# Walking through a binder design for a histidine phosphatase family protein

The target is a histidine phosphatase family protein from unclassified Oleiphilus.

Target sequence: MKASTFDLIRHGEPVGGQLLRGSQDDPLSDLGWQQMHDSVGGHKPWTRIVTSPLSRCQAFANKLGEDLSLCVDINPMFREISFGEWEGKSVKELMKHDPKALRNYWEDPDNHAPQGSERMSDFIQRIHTAWEALVLEYQTEHTLLVCHGGVIRAILTHVLGMPSDRLWNIDVPYANVSRLAYHHFPDGGHTAQLKFHQARFSQD

Starting binder: SSDDKIAALNRLLAELVALLREKGIARKYAIMVREYLRPDYDADDRIEALAIMIDVAADDLEDDPEAMRVLRDLSDRADRLR

Predicted complex (target, then binder):
């Protein structure tokens, strides 16, 4: 029986604040860098780093990999859901200018997504497939995945057996850290536990 | 005071959400309710968000005279808080 650990970290705040970004490739802000450094702290258990290709994830992953002398695997399957024509807009802006489009998307994201966006069901399947492949590959490692709010929601709903239309019930703030513990059996099966989600209680 | 105004707006939101829940359509408003509830939203932001939600609800419930009476009352009360 093998054991592995997976830590998930959401990128910190990008330049431009809270927007529907998807594939829009804004870098981390100074605040975003600080948020991620604070979440990592002196914690250095990782033997692998995997990252979304987007700059707001990859930049931190590369810096951390240099500091820890670890290779960083860029995995395009962990990129955020594309929002198409909504990319670069805030929810506040969409409420003001097209609230019915926002309401319709929330009701049925596969059939009311903006032009050029990724369908929610396709995104969820992409993340589930990528996650299961990652779990099979790193059965004895402590892996850090540097990724996005939507990706973390999709992973956690999958691992916890939640209906996928409940992924928004999971809050994932900037630089959120989560830990999943896996046990792998000789028959190829595995079991998982969520050890923690979000920042720990204040200290001192 | 500002705290009194926000408390009044929150009561209007609660009445709107209760109507939406009664009509079985509350879930599709969840993103807009969450936006209203942001900690950095002031009273003006909340009034605007509430007015938008009321307008969208009026579109959804246009064939329901009782719902439309409630929505008009909520709209009038929100306008008085501007």
């Amino acid at each position: 029986m093998k054991a592995s650990t997976f830590d998930l970290i959401r990128h910190g705040e990008p330049v431009g604040g809270q927007l529907l970004r998807g594939s829009q490739d804004d870098p981390l802000s100074d605040l975003g860098w600080q948020q991620m450094h604070d979440s990592v702290g002196g914690h250095k258990p990782w033997t692998r780093i995997v990252t979304s290709p987007l700059s707001r994830c990859q930049a931190f992953a590369n810096k951390l990999g240099e500091d820890l002398s670890l290779c960083v695997d860029i995995n395009p399957m962990f990129r955020e859901i594309s929002f198409g024509e909504w990319e670069g807009k805030s929810v506040k802006e969409l409420m003001k200018h097209d609230p019915k489009a926002l309401r319709n998307y929330w009701e049925d994201p596969d059939n009311h997504a903006p032009q050029g966006s990724e369908r929610m069901s396709d995104f969820i399947q992409r993340i589930h497939t990528a996650w299961e492949a990652l779990v099979l590959e790193y059965q004895t490692e402590h892996t850090l995945l540097v990724c996005h709010g939507g990706v973390i929601r999709a992973i956690l709903t999958h691992v916890l057996g939640m209906p996928s239309d409940r992924l928004w019930n999971i809050d994932v703030p900037y630089a959120n850290v989560s830990r999943l513990a896996y046990h792998h059996f000789p028959d190829g099966g595995h079991t998982a536990q969520l050890k923690f989600h979000q920042a720990r209680f204040s200290q001192d | 005071s500002s705290d009194d105004k926000i408390a009044a707006l929150n009561r209007l939101l609660a009445e709107l959400v209760a109507l939406l829940r009664e009509k079985g359509i509350a879930r599709k408003y969840a993103i807009m309710v969450r936006e209203y509830l942001r900690p950095d939203y002031d009273a003006d932001d909340r009034i605007e968000a509430l007015a938008i939600m009321i307008d969208v609800a009026a579109d959804d419930l246009e064939d329901d005279p009782e719902a439309m009476r409630v929505l008009r009352d909520l709209s009038d009360r929100a306008d008085r808080l501007r």

Every structure described here, and every gain, loss or tie, is a computational estimate and not a laboratory measurement.

Round 1. The mutation was A49L, in helix 3 of the binder. Ala49 sat at the edge of the interface, with only slight contact to the target's Met95. The A49L variant was built from the starting design, the best design so far. Toward the target, it was predicted to be the stronger binder, so it was carried forward. Leu49 now packed against Met95, and the neighboring Ile52 also gained contact with the target's Lys96. A likely reason is size: leucine offers more nonpolar surface to methionine than alanine can.

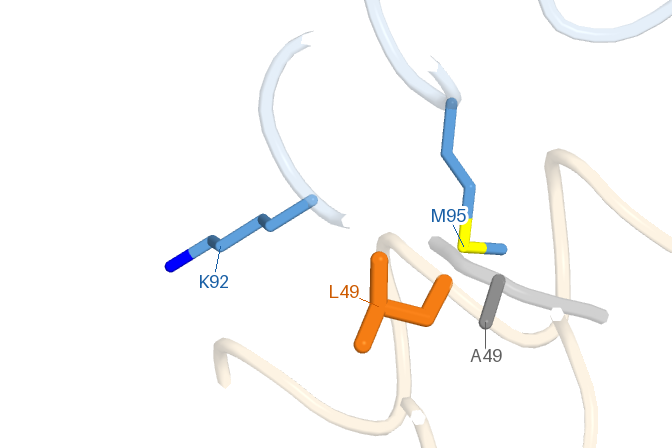
Close-up of A49L beside the target's Lys92 and Met95, with the old side chain in gray, the new one in orange and the target residues in blue. Dashes in these pictures mark polar contacts in a single prediction; a bond that most other predictions lack is treated as absent in the text.

Round 2. I31P changed a residue in helix 2 of the binder. Ile31 packed against three nonpolar residues of the target, Val91, Leu102 and Trp106. For the I31P variant, the predicted affinity showed a loss, and the best design so far stayed as it was. Pro31 kept its contact with Trp106 but no longer reached Val91 or Leu102. The lost nonpolar contact probably hurt, and proline is also a poor fit within most helices.

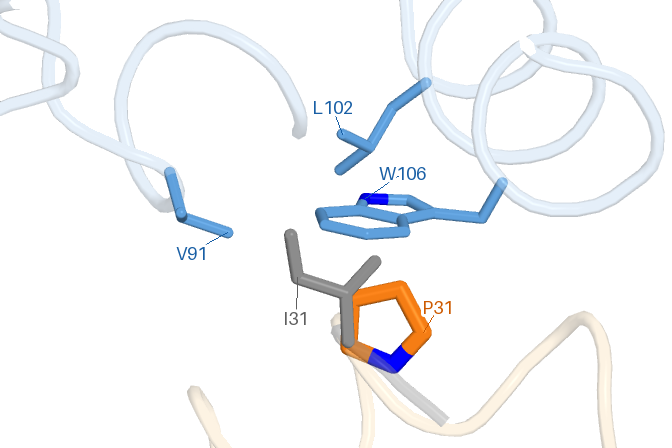
Close-up of I31P with the target's Val91, Leu102 and Trp106.

Round 3. R27Y + I31P paired the same proline with a second change in helix 2. Arg27 made a side-chain hydrogen bond to the backbone of the target's Asp165, but it also sat near Arg166, a like charge. Ile31 had the three nonpolar contacts described above. The binder with R27Y + I31P was predicted to be a weaker hit than the best design so far, and it was set aside. Tyr27 only grazed Trp106 and Glu107, while Pro31 again held on to Trp106 alone. The shrunken contact at position 31 is a plausible cause, though this pair cannot separate the two mutations.

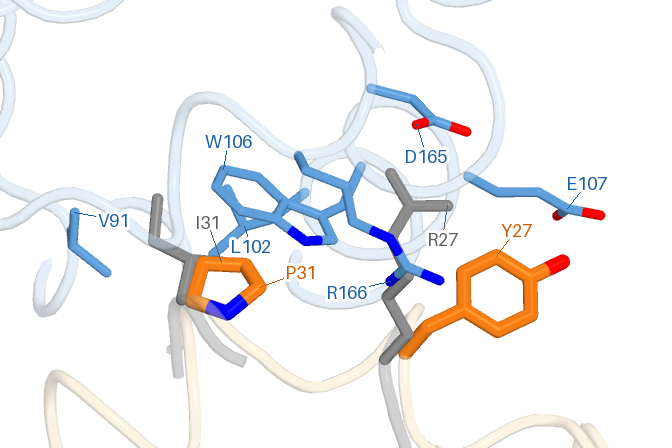
Close-up of R27Y + I31P with the target's Val91, Leu102, Trp106, Glu107, Asp165 and Arg166.

Round 4. R27Y was then tried by itself. As before, it replaced an arginine that was hydrogen-bonded to the backbone of Asp165 and close to the like-charged Arg166. The R27Y variant was built from the best design so far. Toward the target, it was predicted to be neither stronger nor weaker, and it was not kept. Tyr27 lost the hydrogen bond and made only slight contact with Trp106 and Glu107. Leaving the repulsion from Arg166 may have offset the lost bond. With this result in hand, I31P looks like the main source of the loss in the preceding pair.

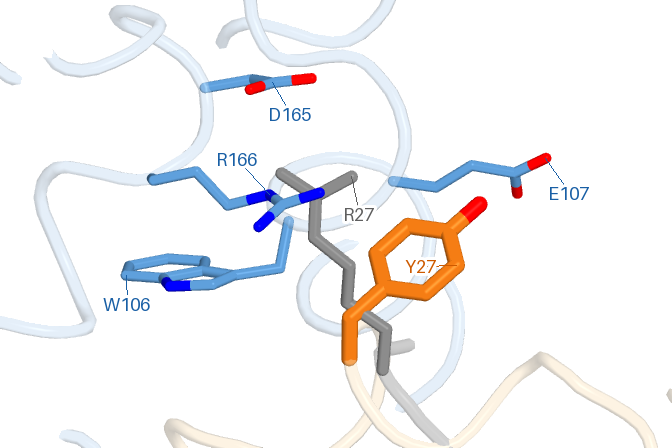
Close-up of R27Y with the target's Trp106, Glu107, Asp165 and Arg166.

Round 5. A30D + I31V changed two neighbors in helix 2. Ala30 had slight contact with the target's Trp106, and Ile31 packed against Val91, Leu102 and Trp106. For the A30D + I31V variant, the predicted affinity was at parity, and the best design so far was retained. Asp30 had no lasting contact with the target, whereas Val31 kept all three of isoleucine's partners. Valine is slightly smaller but still branched and nonpolar, which probably explains why it could stand in for isoleucine.

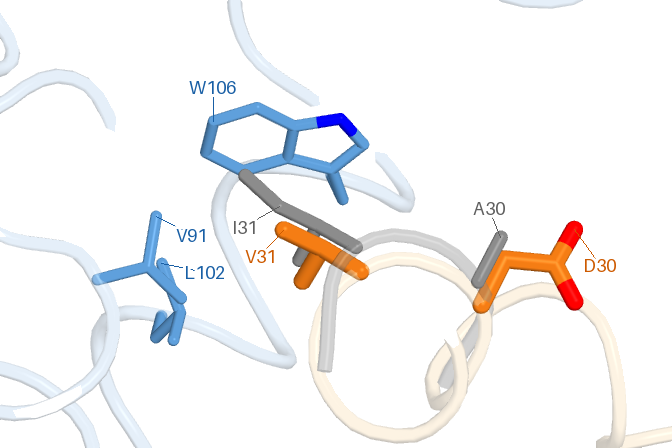
Close-up of A30D + I31V with the target's Val91, Leu102 and Trp106.

Round 6. K28R + D59Y touched both helices of the interface. In helix 2, Lys28 packed against the target's Arg103 and Glu107 and formed a salt bridge with Glu107. In helix 3, Asp59 packed against Lys100 and formed a salt bridge with it. The binder with K28R + D59Y was predicted to be a comparable hit to the best design so far, so neither mutation was carried forward. Arg28 preserved the salt bridge to Glu107, while Tyr59 still packed against Lys100 without the charge pairing. Contact with the tyrosine ring may have made up for the missing salt bridge.

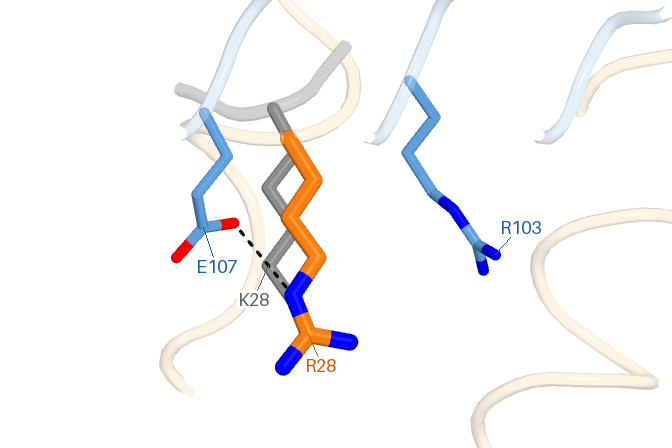
Close-up of the K28R part of this pair, with the target's Arg103 and Glu107.

Round 7. A30S was a small change in helix 2, at a residue that had only slight contact with the target's Trp106. The A30S variant was built from the best design so far. Toward the target, it was predicted to be neither stronger nor weaker, and the alanine stayed. Ser30 met Trp106 just as lightly. Serine is nearly as small as alanine, so little change at this spot is unsurprising.

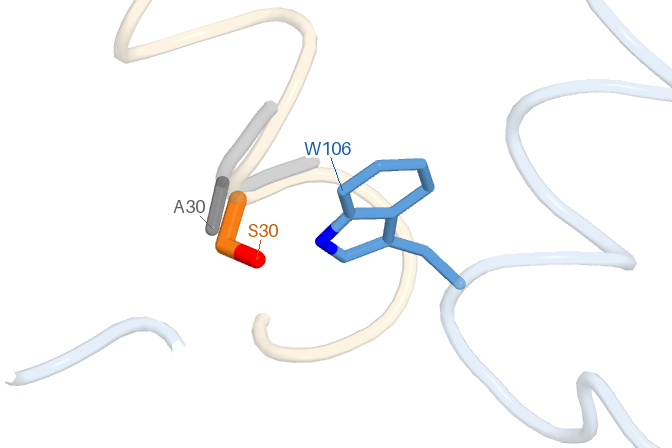
Close-up of A30S with the target's Trp106.

Round 8. K28R was tested without its earlier partner. Lys28 still packed against Arg103 and Glu107, with a salt bridge to Glu107. For the K28R variant, the predicted affinity was at parity, and the lysine was kept. Arg28 had the same packing and the same salt bridge, and like lysine it sat close to the target's positively charged Arg103. The swap keeps the positive charge, which probably accounts for the tie. It also suggests that D59Y cost little in the earlier pair.

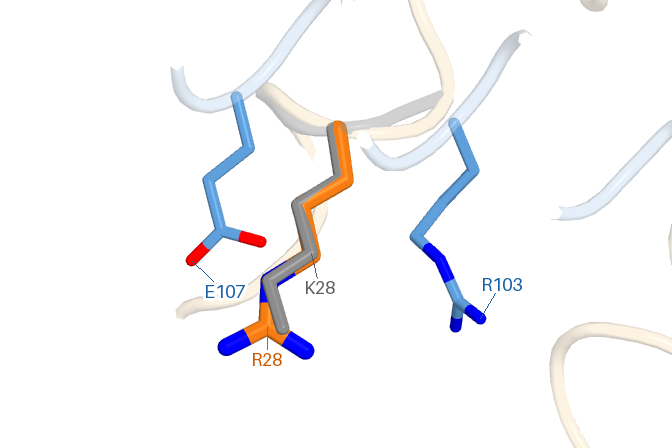
Close-up of K28R with the target's Arg103 and Glu107.

Round 9. L49Y + D59Y placed two tyrosines in helix 3. Leu49, gained in the first round, packed against Met95, and Asp59 packed against Lys100 with a salt bridge. The binder with L49Y + D59Y was predicted to be a far weaker hit than the best design so far, and it was dropped. Tyr49 touched both Lys92 and Met95, but the binder's Tyr41 lost its own contact with Lys92. Tyr59 kept only its packing against Lys100. The bulk of Tyr49 may have crowded Tyr41 away. Since D59Y had been tolerated alongside K28R, suspicion falls on L49Y, but it was never tested alone.

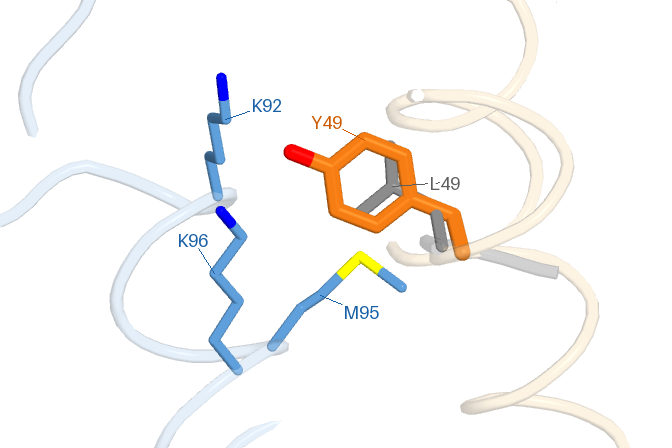
Close-up of the L49Y part of this pair, with the target's Lys92, Met95 and Lys96.

Round 10. E48K + I52A changed two more residues of helix 3. Glu48 packed against the target's Lys96 and formed a salt bridge with it, while Ile52 packed against Met95, Lys96 and Pro99. The E48K + I52A variant was built from the best design so far. Toward the target, it was predicted to be by far the weaker binder, and it was rejected. Lys48 had no lasting contact with the target, and Ala52 kept only Met95. Leu49, Val56 and Asp59 each picked up a new contact, evidently too little to compensate. Setting a lysine opposite Lys96 swaps attraction for repulsion, a likely contributor, although the trimmed isoleucine may share the blame.

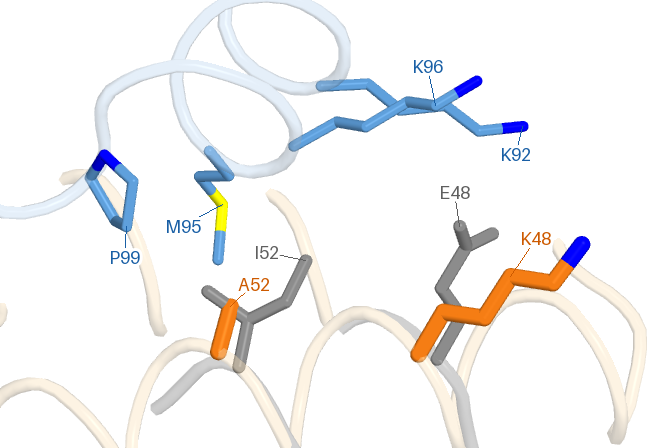
Close-up of E48K + I52A with the target's Lys92, Met95, Lys96 and Pro99.

Round 11. K28P + D45E combined a proline in helix 2 with a longer acid in helix 3. Lys28 had its salt bridge to Glu107 and its packing against Arg103 and Glu107, and Asp45 formed a salt bridge with the target's Lys92. For the K28P + D45E variant, the predicted affinity showed a gain, and it became the best design so far. Pro28 lost the salt bridge but still packed against both residues, and Glu45 kept the pairing with Lys92. Arg27 moved its side-chain hydrogen bonds from the backbone of Asp165 to that of Trp106 and Glu107. Those new bonds may have helped, but the contacts do not show which mutation deserves the credit.

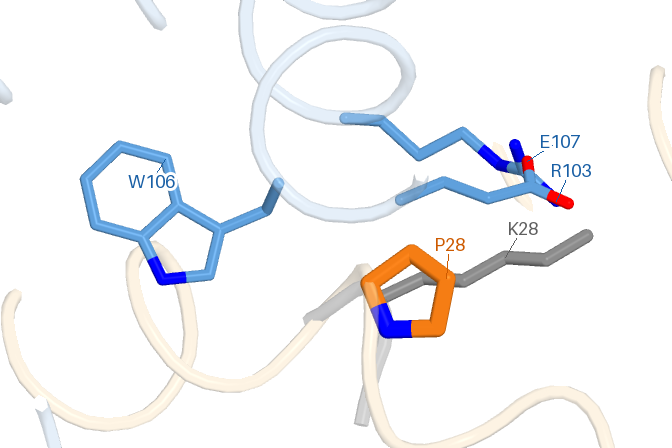
Close-up of the K28P part of this pair, with the target's Arg103, Trp106 and Glu107.

Round 12. S2D lay in helix 1 of the binder, where Ser2 had no lasting contact with the target. The binder with S2D was predicted to be a comparable hit to the best design so far, and the serine was kept. Asp2 did not touch the target either, which fits the tie. Arg27's hydrogen bonds to the backbone of Trp106 and Glu107 were missing from this model. The contacts do not explain why, and their absence came with no predicted penalty.

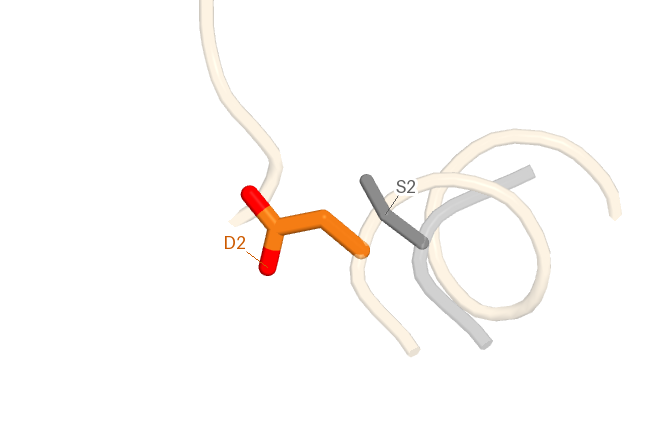
Close-up of S2D, where no target residue is close enough to be drawn.

Round 13. R27Y + A30S + R34K changed three residues of helix 2. Arg27 was hydrogen-bonded to the backbone of Trp106 and Glu107, Ala30 had no lasting contact, and Arg34 only brushed the target's Trp168. The R27Y + A30S + R34K variant was built from the best design so far. Toward the target, it was predicted to be the stronger binder, and it was carried forward. Tyr27 now packed against Asp165, Arg166, Trp168 and Asn169, with side-chain hydrogen bonds to the backbone of Asp165 and Trp168. Ser30 lightly touched Trp106 and Trp168. Lys34 formed a salt bridge with Asp171, despite lying near the like-charged Arg153. The wider contact probably helped, but the three mutations cannot be ranked. R27Y and A30S had each been neutral alone in an earlier version of the binder.

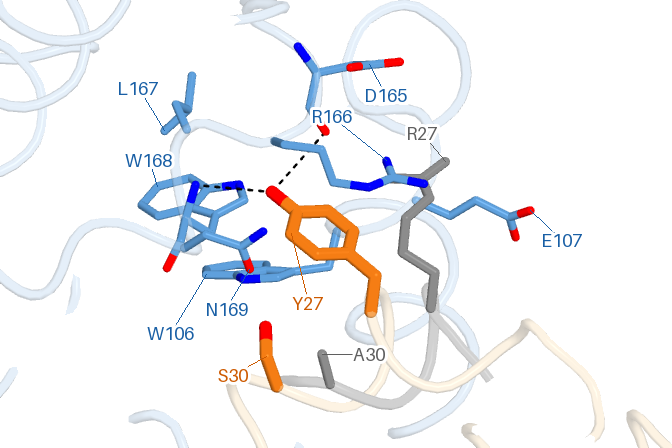
Close-up of R27Y + A30S, with the target's Trp106, Glu107, Asp165, Arg166, Leu167, Trp168 and Asn169.

Round 14. Y29L + I31E + M32L altered three contact residues in helix 2. Tyr29 packed against the target's Arg103, Ile31 against Val91, Leu102 and Trp106, and Met32 against Met95 and Arg103. For the Y29L + I31E + M32L variant, the predicted affinity showed a large loss, and the best design so far stood. The model could not place this binder on the target with any confidence, so its new contacts cannot be read. A charged glutamate facing the nonpolar residues around position 31 is a likely contributor, but the three effects remain tangled.

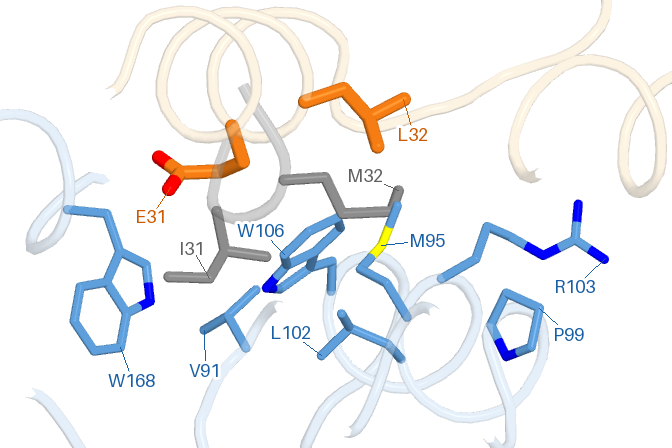
Close-up of I31E + M32L with the target's Val91, Met95, Pro99, Leu102, Arg103, Trp106 and Trp168.

Round 15. Y29R tested one of those positions alone, replacing the tyrosine that packed against Arg103. The binder with Y29R was predicted to be a far weaker hit than the best design so far, and it was discarded. Arg29 was not idle: it packed against Trp106 and Trp168 and formed side-chain hydrogen bonds to the backbone of Trp106 and Glu107. Meanwhile, Tyr27 lost its contacts with Arg166 and Trp168. The new arginine may have displaced Tyr27, so that its own contacts came at a neighbor's expense.

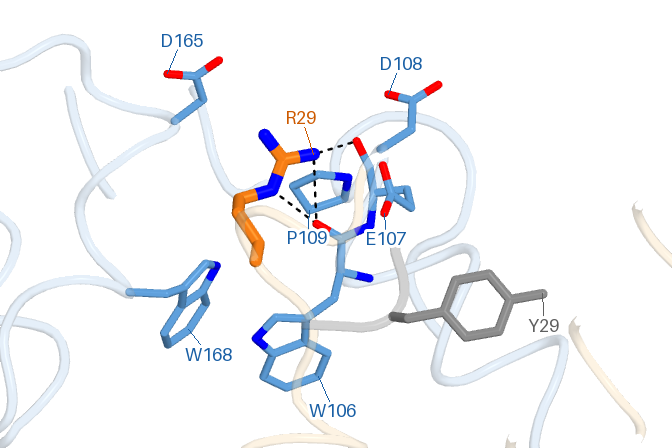
Close-up of Y29R, with the old binder laid onto the new pose and the target's Trp106, Glu107, Asp108, Pro109, Asp165 and Trp168 drawn.

Round 16. E35L + E45R + E48S removed three acids. Glu35, in helix 2, packed against Val91, Lys92 and Met95. In helix 3, Glu45 and Glu48 formed salt bridges with Lys92 and Lys96. The E35L + E45R + E48S variant was built from the best design so far. Toward the target, it was predicted to be by far the weaker binder, and it was not kept. The binder settled in a different pose, with Leu35 against the target's Thr129, Glu132, Ala133 and Leu136, Ser48 hydrogen-bonded to Gln125, and Arg45 without lasting contact. Losing the negative charges that faced the two lysines probably undid the original placement, although no single mutation can be blamed.

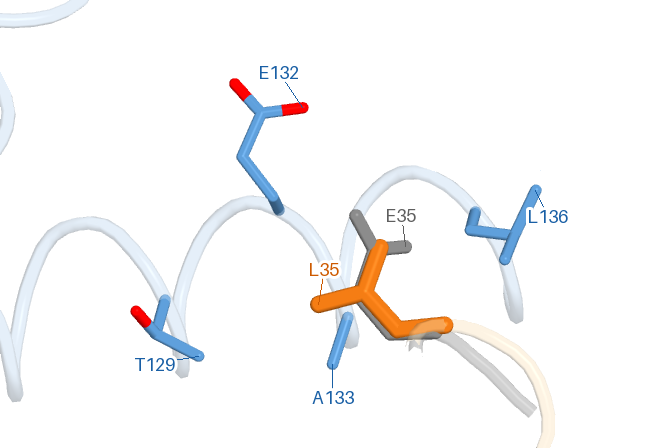
Close-up of the E35L part of this set, with the old binder laid onto the new pose and the target's Thr129, Glu132, Ala133 and Leu136 drawn.

Round 17. K34Y + E35F + D59E again spanned both helices. Lys34 formed a salt bridge with Asp171, Glu35 packed against Val91, Lys92 and Met95, and Asp59 formed a salt bridge with Lys100. For the K34Y + E35F + D59E variant, the predicted affinity showed a large loss, and the best design so far was unchanged. Tyr34 only skimmed Asn169, and Phe35 kept Val91 alone. Glu59 preserved its salt bridge, while Tyr27 lost its contacts with Trp168 and Asn169. The missing charge pair at position 34 and the reduced contact at position 35 are both plausible causes, and this set cannot divide them.

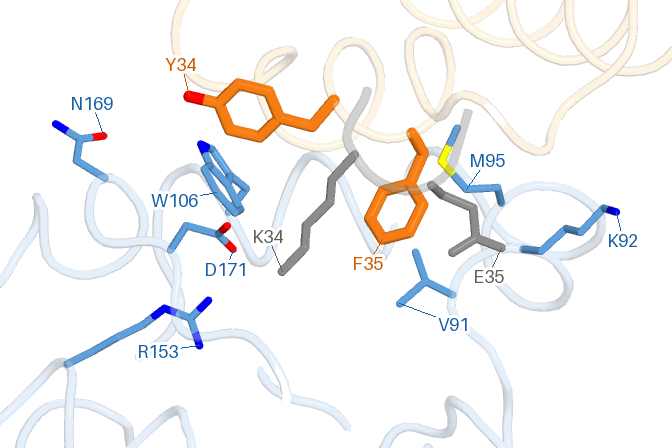
Close-up of K34Y + E35F with the target's Val91, Lys92, Met95, Trp106, Arg153, Asn169 and Asp171.

The best design overall was therefore the one from round 13. It carries A49L, K28P, D45E, R27Y, A30S and R34K, and it was predicted to be a far stronger binder than the starting design.

Final binder: SSDDKIAALNRLLAELVALLREKGIAYPYSIMVKEYLRPDYDADERIELLAIMIDVAADDLEDDPEAMRVLRDLSDRADRLR

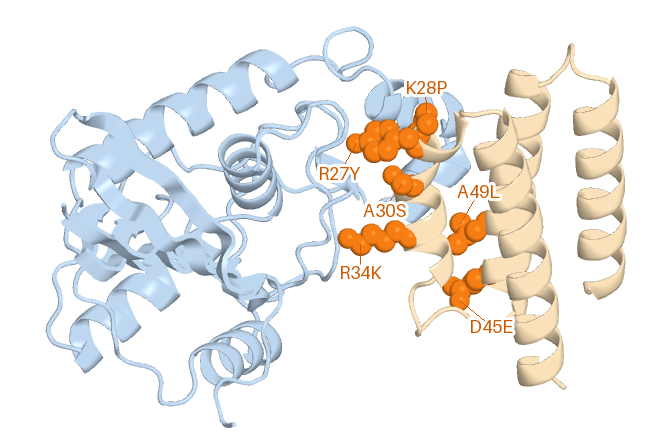
The whole final complex, with the target in pale blue, the binder in pale orange and the side chains that differ from the start shown as orange spheres.

What this target wants from a binder, as far as the predictions go, is a nonpolar center ringed by well-placed charges. Position 31 favors a branched nonpolar side chain against Val91, Leu102 and Trp106: isoleucine worked and valine was tolerated, while proline was unfavorable. Position 49 favors leucine over alanine, and tyrosine there is a risk. Ile52 looks worth keeping for its contacts with Met95, Lys96 and Pro99, though its trimming was tested only alongside E48K.

Around that center, the predictions favor acids at positions 45 and 48, facing Lys92 and Lys96, and glutamate at 35. Every set that removed any of these acids fared far worse, but always with other changes present. Tyr29 is the clearest single residue to protect, since arginine there was costly by itself. Tyr27 and Lys34 arrived together and reach Asp165, Trp168 and Asp171, so they are best kept as a pair until tested apart.

Other positions are more forgiving. Position 28 accepted arginine, and proline there was part of a gain. Position 30 tolerated small changes, and Asp59 could become tyrosine beside K28R without a predicted cost. Above all, the predictions advise against putting positive charge opposite the target's lysines, or a charged side chain into the nonpolar center.